Target, a DUF2007 domain-containing protein from Weeksellaceae: MKNPVPVFESESEKEIITVKALLEDAGIAVTDSGADHPKEDNGLASLFVDLPDEARAFKIIDAWLQENESE

Starting nanobody, numbered sequentially along its chain: QVQLVESGGGLVQAGDSLRLSCAASGRIRSNYVMAWFRQAPGKEREFVAAIRWIGSSTYYADSVRGRFTISKDNAKNTVNLRMNSLKSEDTAIYYCAALRPYAGDYIYDEEEYKYWGQGTQVTVSS

Backbone model:
């Protein structure tokens, strides 16, 4: 049983890669929408986690955003 | 930036339902949290409910859990508060607010919210 929910999206491929790695390092399974997109697509990419992991994923993402706040 | 305008307030009787809406102008980024706070006469403003703009996470004050429902419509750029089983103690000015999240329990703390609406009055009689 899987209930994927989006937890992060960005126009920046670098941000998607970084945040995905942080979640995976914490033991959270992550699916990204970029797997179905051409490399040249400049649209938004999204990261998905299973619903039970949503709360923990947001804690990690919020901490990352605080440390990497855009100027 | 984000500008917030509340609507849907009014005078109702105890036991009634009411739906508040918050229209946001400008782009709401996916990492934002949208919230409702309320302030009764002579009291400090208190947290009511919040919803993350992305995902499915919702948060409620214990005093409203089970009676109030926060929801969003990303396409319309709106956040809604459905208030059921209203009580006289729900009488307050209700404010829509938005913040960009940081680590911790910031969602409940009004001091962390950067954008605020002007508020809408809800009065619950007898």

The target site spanned a strand (Val5 to Glu9), a helical face (including Glu54, Ala55, Phe58, Asp62, Leu65 and Gln66) and the acidic tail (Glu69 to Glu71). The nanobody met it with all three binding loops, CDR1 to CDR3, and served as the first lead. Every structure and binding outcome here was computed rather than measured.

## Candidate 1

The binder edits were Arg52→Tyr in CDR2 and Tyr102→Gln in CDR3. Arg52 had packed against target Phe58 and formed a salt bridge with Asp62; Tyr102 had rested on Gln66. Per the model, the pair probably lowered affinity sharply. No reliable pose emerged. Tyrosine could not replace arginine's charge, a plausible cause, though neither edit was isolated.

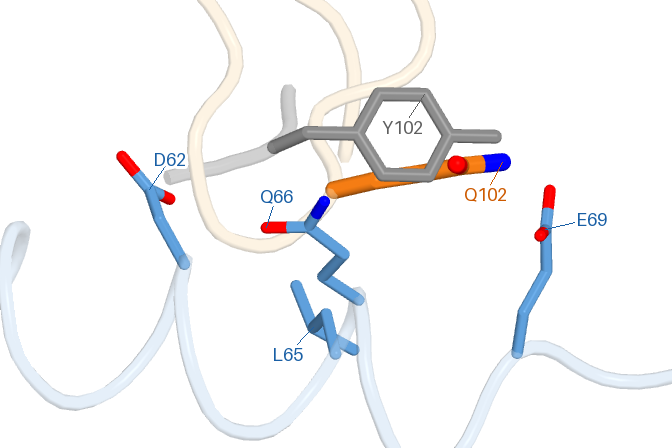
Tyr102→Gln, overlaid on the earlier pose near Asp62, Leu65, Gln66 and Glu69, with the old side chain gray, the new one orange and target residues blue. In every panel, a dashed line is a polar contact in that particular model; the description keeps to bonds found in a majority of the models.

## Candidate 2

Gly55→Thr changed a CDR2 residue hydrogen-bonded, backbone to backbone, with target Pro6. Arg100→Glu changed CDR3's salt-bridge partner for target Glu69. Compared with the current lead, the pair was predicted to reduce affinity greatly. The complex could not be modelled with confidence. Threonine may have crowded the close backbone approach, or glutamate been repelled by the acidic tail.

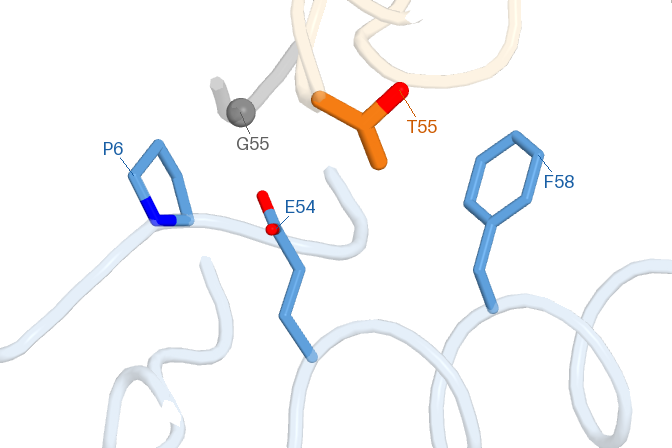
Gly55→Thr near target Pro6, Glu54 and Phe58.

## Candidate 3

Ser56→Thr came with Tyr102→Pro. Ser56 had hydrogen-bonded to target Glu54 through backbone and side chain, while Tyr102 lay against Gln66. The change helped predicted binding, and this candidate became the current lead.

Thr56 kept both bonds, and Pro102 packed on target Leu65 and Gln66. Elsewhere, binder Ser57 reached Phe58, Gly104 bonded to Asp62, Tyr106 switched its hydrogen bond from Asp62 to Gln66, and Pro101 left Asp62. Proline may have stiffened CDR3 in a useful shape while threonine preserved the hydroxyl, but their shares were unresolved.

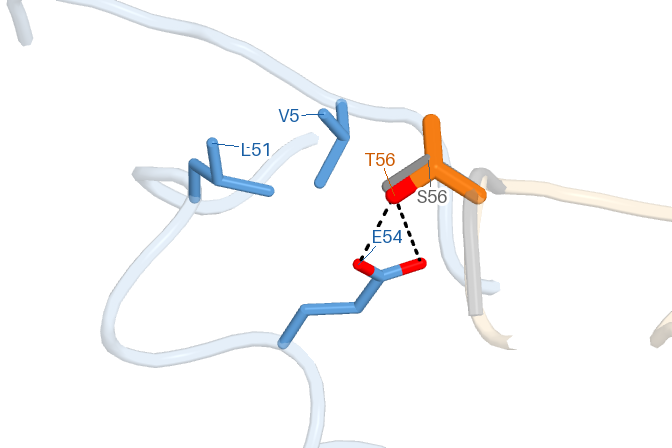
Ser56→Thr near target Val5, Leu51 and Glu54.

## Candidate 4

Ile54→Val shortened a CDR2 side chain nestled against target Pro6 through Glu9 and Phe58. Lys114→Asp reversed a CDR3 charge that had no steady target contact. With both applied, predicted binding went down steeply. There was no dependable pose to explain why. Added negative charge against an acidic target was one possibility.

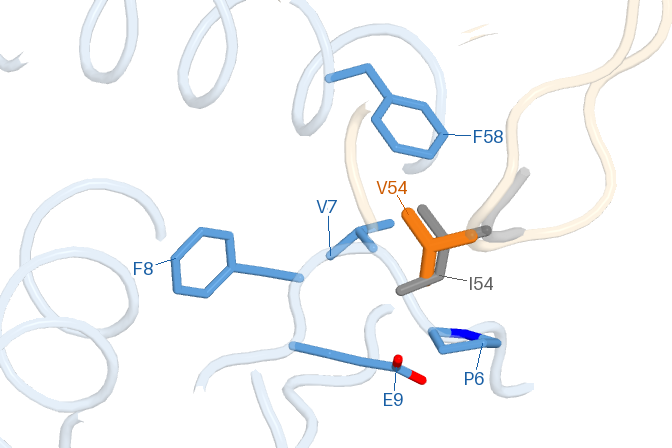
Ile54→Val near target Pro6, Val7, Phe8, Glu9 and Phe58.

## Candidate 5

The edits were Ser57→Asp and Tyr106→Asn. Ser57 had hydrogen-bonded to target Glu54 and touched Phe58; Tyr106 had bonded to Gln66. The substitutions greatly reduced modelled affinity.

Asp57 sat close to target Glu54, suggesting charge repulsion, and Asn106 held no steady contact. Binder Gly104 also lost its bond to Asp62. New contacts from binder Arg29, Asn31 and Pro101 to target Glu15, Val7 and Asp62, respectively, apparently did not compensate.

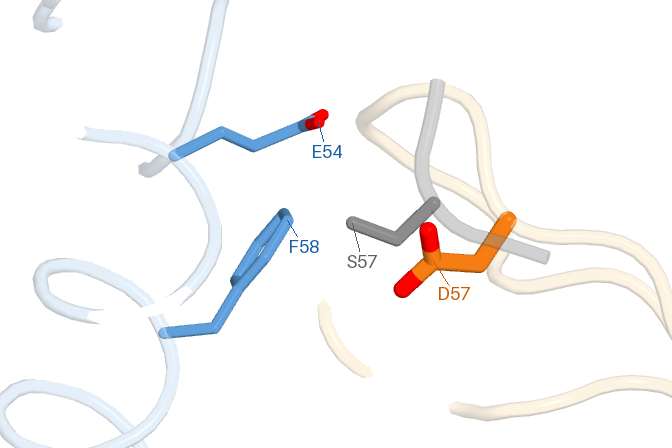
Ser57→Asp near target Glu54 and Phe58.

## Candidate 6

Thr56→Asn replaced a residue bonded to target Glu54, and Gly104→Asn one whose backbone bonded to Asp62. Per the model, the edits probably lowered affinity by a wide margin. The binder's placement was uncertain. Asparagine's amide may have fitted Glu54 less well than a hydroxyl, or CDR3 may have needed glycine's flexibility.

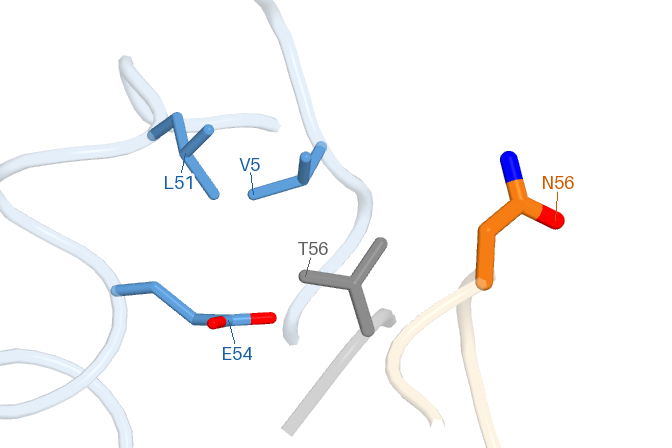
Thr56→Asn near target Val5, Leu51 and Glu54.

## Candidate 7

Ile54→Val was paired with Tyr106→Phe. Ile54 had packed on the target strand and Phe58, and Tyr106 had hydrogen-bonded to Gln66. Relative to the current lead, this candidate was predicted to reduce affinity.

Val54 lost target Phe8 but kept its other partners, and binder Ser30 gained a bond to the Glu9 backbone. Phe106 made no steady contact, so the missing hydroxyl was a likely contributor.

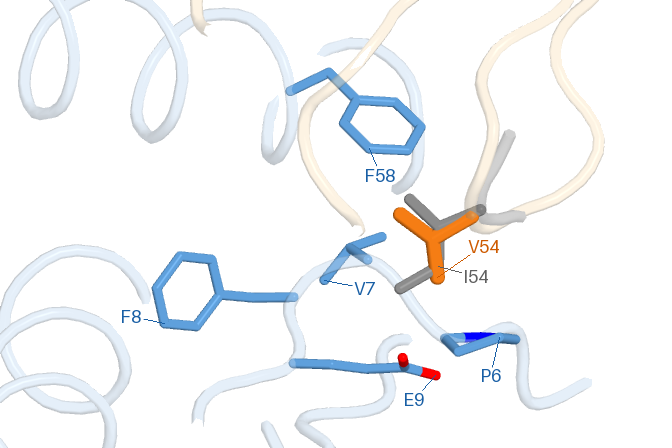
Ile54→Val beside target Pro6 through Glu9 and Phe58.

## Candidate 8

Arg27→Leu altered a CDR1 residue without a steady target contact, while Thr56→Asn altered one bonded to target Glu54. The change badly hurt predicted binding. No trustworthy pose resulted. A second setback with Asn56 cast suspicion on it, although losing a positive charge could also have mattered.

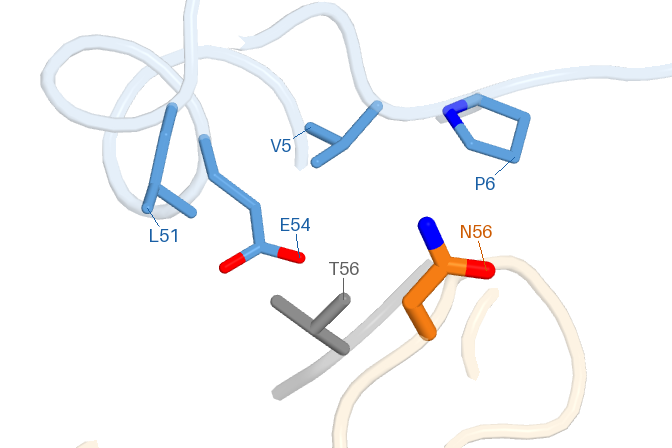
Thr56→Asn near target Val5, Pro6, Leu51 and Glu54.

## Candidate 9

Arg52→His and Gly55→Tyr both fell in CDR2. Arg52 had engaged target Phe58 and Asp62, and Gly55 the Pro6 backbone. When they were applied, computed binding dropped heavily. The model found no convincing arrangement. Shorter, mostly neutral histidine was probably a poor partner for Asp62, and tyrosine may have been too bulky beside the strand.

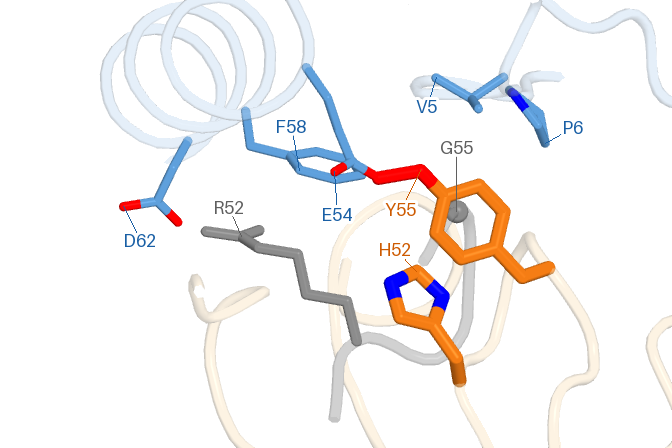
Gly55→Tyr and Arg52→His near target Pro6, Phe58 and Asp62.

## Candidate 10

Thr56→Leu and Ser57→Asp replaced both hydroxyl residues bonded to target Glu54; Ser57 had also touched Phe58. The substitutions strongly reduced predicted affinity. The pose was unresolved. Leucine's side chain could not hydrogen-bond and aspartate brought a like charge, probably leaving Glu54 poorly accommodated.

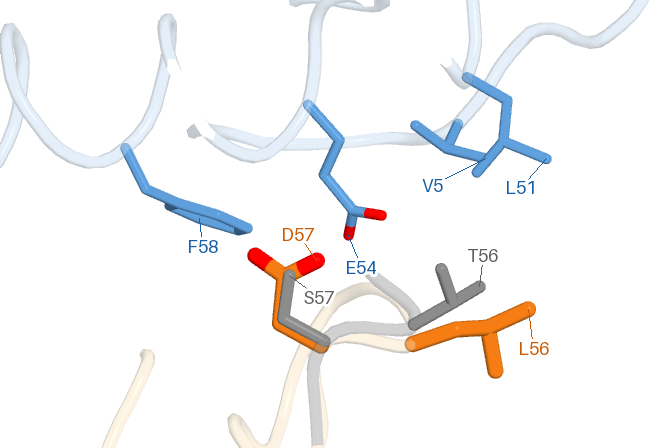
Ser57→Asp and Thr56→Leu, overlaid on the earlier pose near target Val5, Leu51, Glu54 and Phe58.

## Candidate 11

Ser30→Arg enlarged a CDR1 residue resting on target Glu9, and Ile54→Asp changed the residue packed between the strand and Phe58. Per the model, affinity probably fell a long way. No credible complex formed. Burying a carboxylate in a largely hydrophobic patch beside Glu9 was a likely cost, though Arg30 was not tested separately.

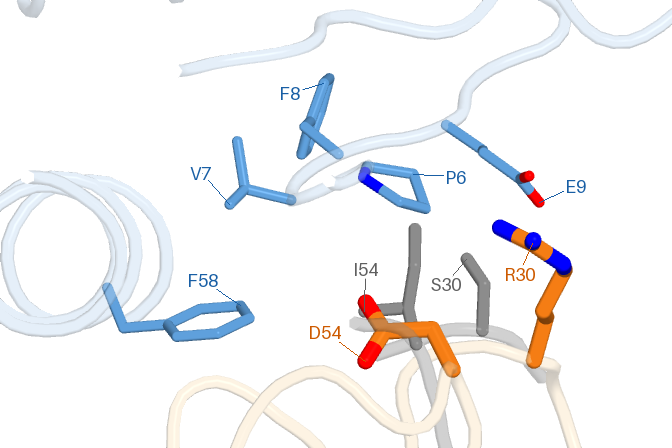
Ile54→Asp and Ser30→Arg, overlaid on the earlier pose near target Pro6 through Glu9 and Phe58.

## Candidate 12

The edits were Arg29→Tyr in CDR1 and Pro101→Arg in CDR3. Arg29 had no steady target contact, and Pro101 only grazed Leu65. Compared with the current lead, the pair was predicted to enhance affinity, and it was carried forward.

Tyr29 made no steady contact either, whereas Arg101 bonded through its backbone to target Gln66 and packed on Glu69. Binder Pro102 traded Gln66 for Asp62, Ala103 packed on Gln66, and Gly104 and Tyr106 lost their hydrogen bonds. A long, positive side chain plausibly suited the acidic tail, although Tyr29 could have helped indirectly.

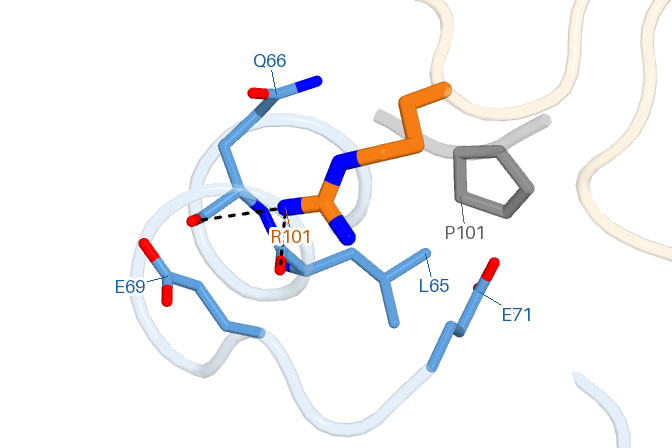
Pro101→Arg near target Leu65, Gln66, Glu69 and Glu71.

## Candidate 13

Ile54→Val came with Ser57→Ile. Ile54 had covered target Pro6 through Glu9 and Phe58, while Ser57 touched Phe58 and bonded through its backbone to Glu54. The change helped modelled binding, and this became the current lead.

Ile57 gave up that bond but packed on target Glu54, Ala55 and Phe58. Val54 again released Phe8, which binder Ser30 now touched. Broader hydrophobic coverage of the helix by Ile57 was the likelier benefit. Val54 was evidently tolerable here, pointing suspicion toward its partner edits in candidates 4 and 7.

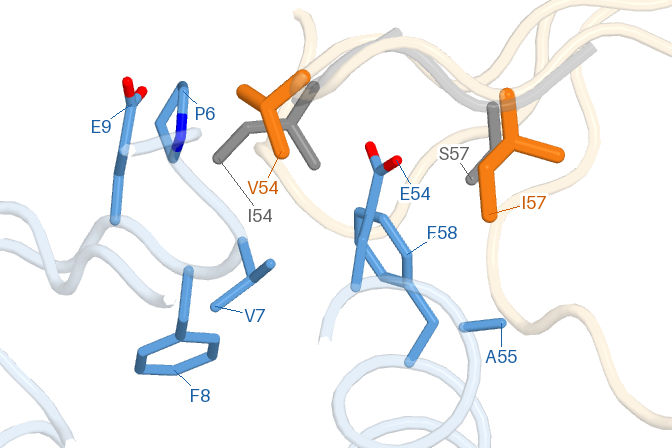
Ile54→Val and Ser57→Ile near target Pro6 through Glu9, Glu54, Ala55 and Phe58.

## Candidate 14

Arg100→Tyr was combined with Arg101→Lys. By now Arg100 formed a salt bridge with target Glu71, while Arg101 bonded to Gln66 and the Leu65 backbone and packed on Glu69. With both applied, predicted binding stayed about flat, and the current lead was retained.

Tyr100 only brushed target Glu71, and Lys101 kept both hydrogen bonds without the Glu69 packing. The salt bridge thus seemed dispensable, at least with a positive residue remaining at binder position 101.

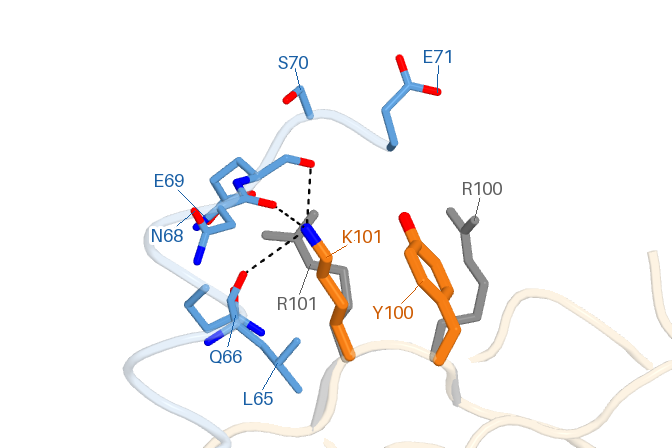
Arg101→Lys and Arg100→Tyr near target Leu65, Gln66, Glu69 and Glu71.

## Candidate 15

The edits were Arg101→Gln and Tyr106→Asn. Arg101 had engaged target Leu65, Gln66 and Glu69, whereas Tyr106 by now just skimmed Gln66. The substitutions severely reduced computed affinity.

The pose shifted, neither new residue held a steady contact, and binder Arg100 lost its bridge to target Glu71. Glutamine may have lacked the reach and charge to hold the helix end. However, Asn106 had accompanied an earlier large drop, and the tyrosine might have supported the loop's shape.

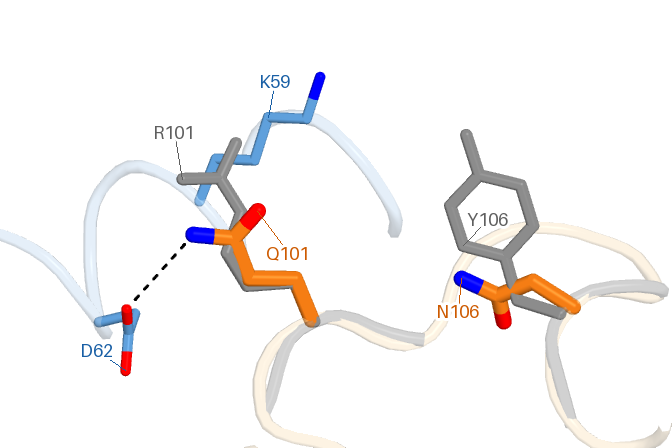
Arg101→Gln and Tyr106→Asn near target Lys59 and Asp62, with the old binder overlaid on the new pose.

## Candidate 16

Arg52→His and Ile57→His changed two residues packed on target Phe58. Arg52 had also paired with Asp62, and Ile57 had touched Glu54 and Ala55. Per the model, the pair probably lowered affinity drastically. No pose could be assigned confidently. The polar rings likely reproduced neither the salt bridge nor the aliphatic packing.

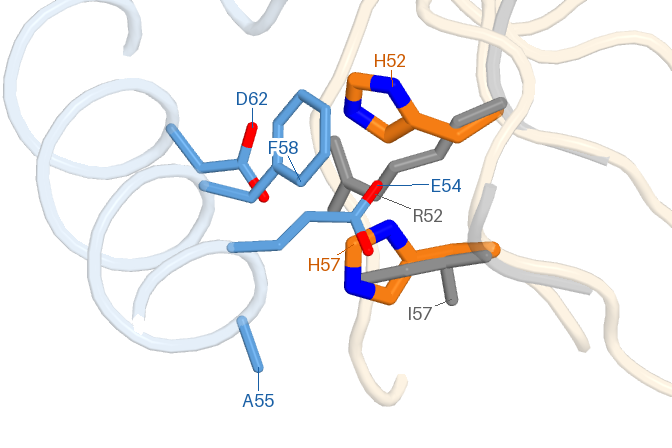
Ile57→His and Arg52→His, overlaid on the earlier pose near target Glu54, Ala55, Phe58 and Asp62.

## Overall best design

Candidate 13 finished as the lead, carrying Arg29→Tyr, Ile54→Val, Ser56→Thr, Ser57→Ile, Pro101→Arg and Tyr102→Pro. It was predicted to bind far better than the starting nanobody, with a confidently modelled interface.

Final sequence: QVQLVESGGGLVQAGDSLRLSCAASGRIYSNYVMAWFRQAPGKEREFVAAIRWVGTITYYADSVRGRFTISKDNAKNTVNLRMNSLKSEDTAIYYCAALRRPAGDYIYDEEEYKYWGQGTQVTVSS

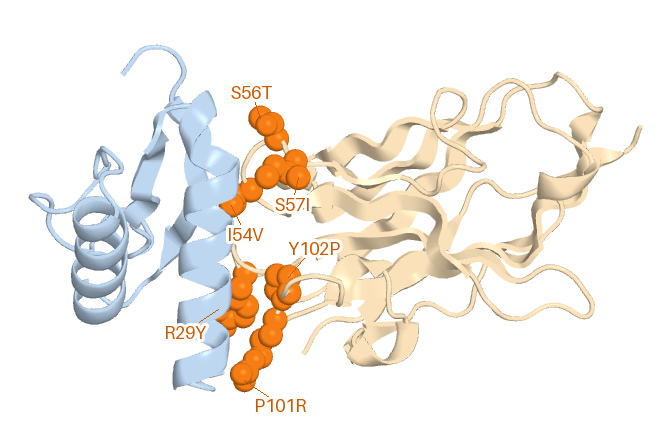
The final complex, with the target pale blue, the binder pale orange and side chains that differ from the start as orange spheres.

## What the predictions favored

Edits always came in pairs, so these preferences remained inferences. In CDR2, the predictions favored Arg52 against target Phe58 and Asp62, valine or isoleucine at 54 against the strand, and Gly55 beside the Pro6 backbone. They also favored a small hydroxyl residue at binder position 56 for target Glu54, and hydrophobic Ile57 over Ala55 and Phe58.

In CDR3, they favored arginine or lysine at 101 by target Leu65 and Gln66, followed by Pro102 and Ala103 against the helix, with Tyr106 retained. Position 100 accepted arginine or, alongside Lys101, tyrosine. In CDR1, Arg27 ended up paired with target Glu11, Ser30 lay on Phe8 and Glu9, and Asn31 on Leu65.

The clearest thing to avoid was added negative charge: every candidate introducing aspartate or glutamate had much weaker predicted binding. So did every candidate that replaced Arg52 or Gly55, or removed the hydroxyl at binder position 56.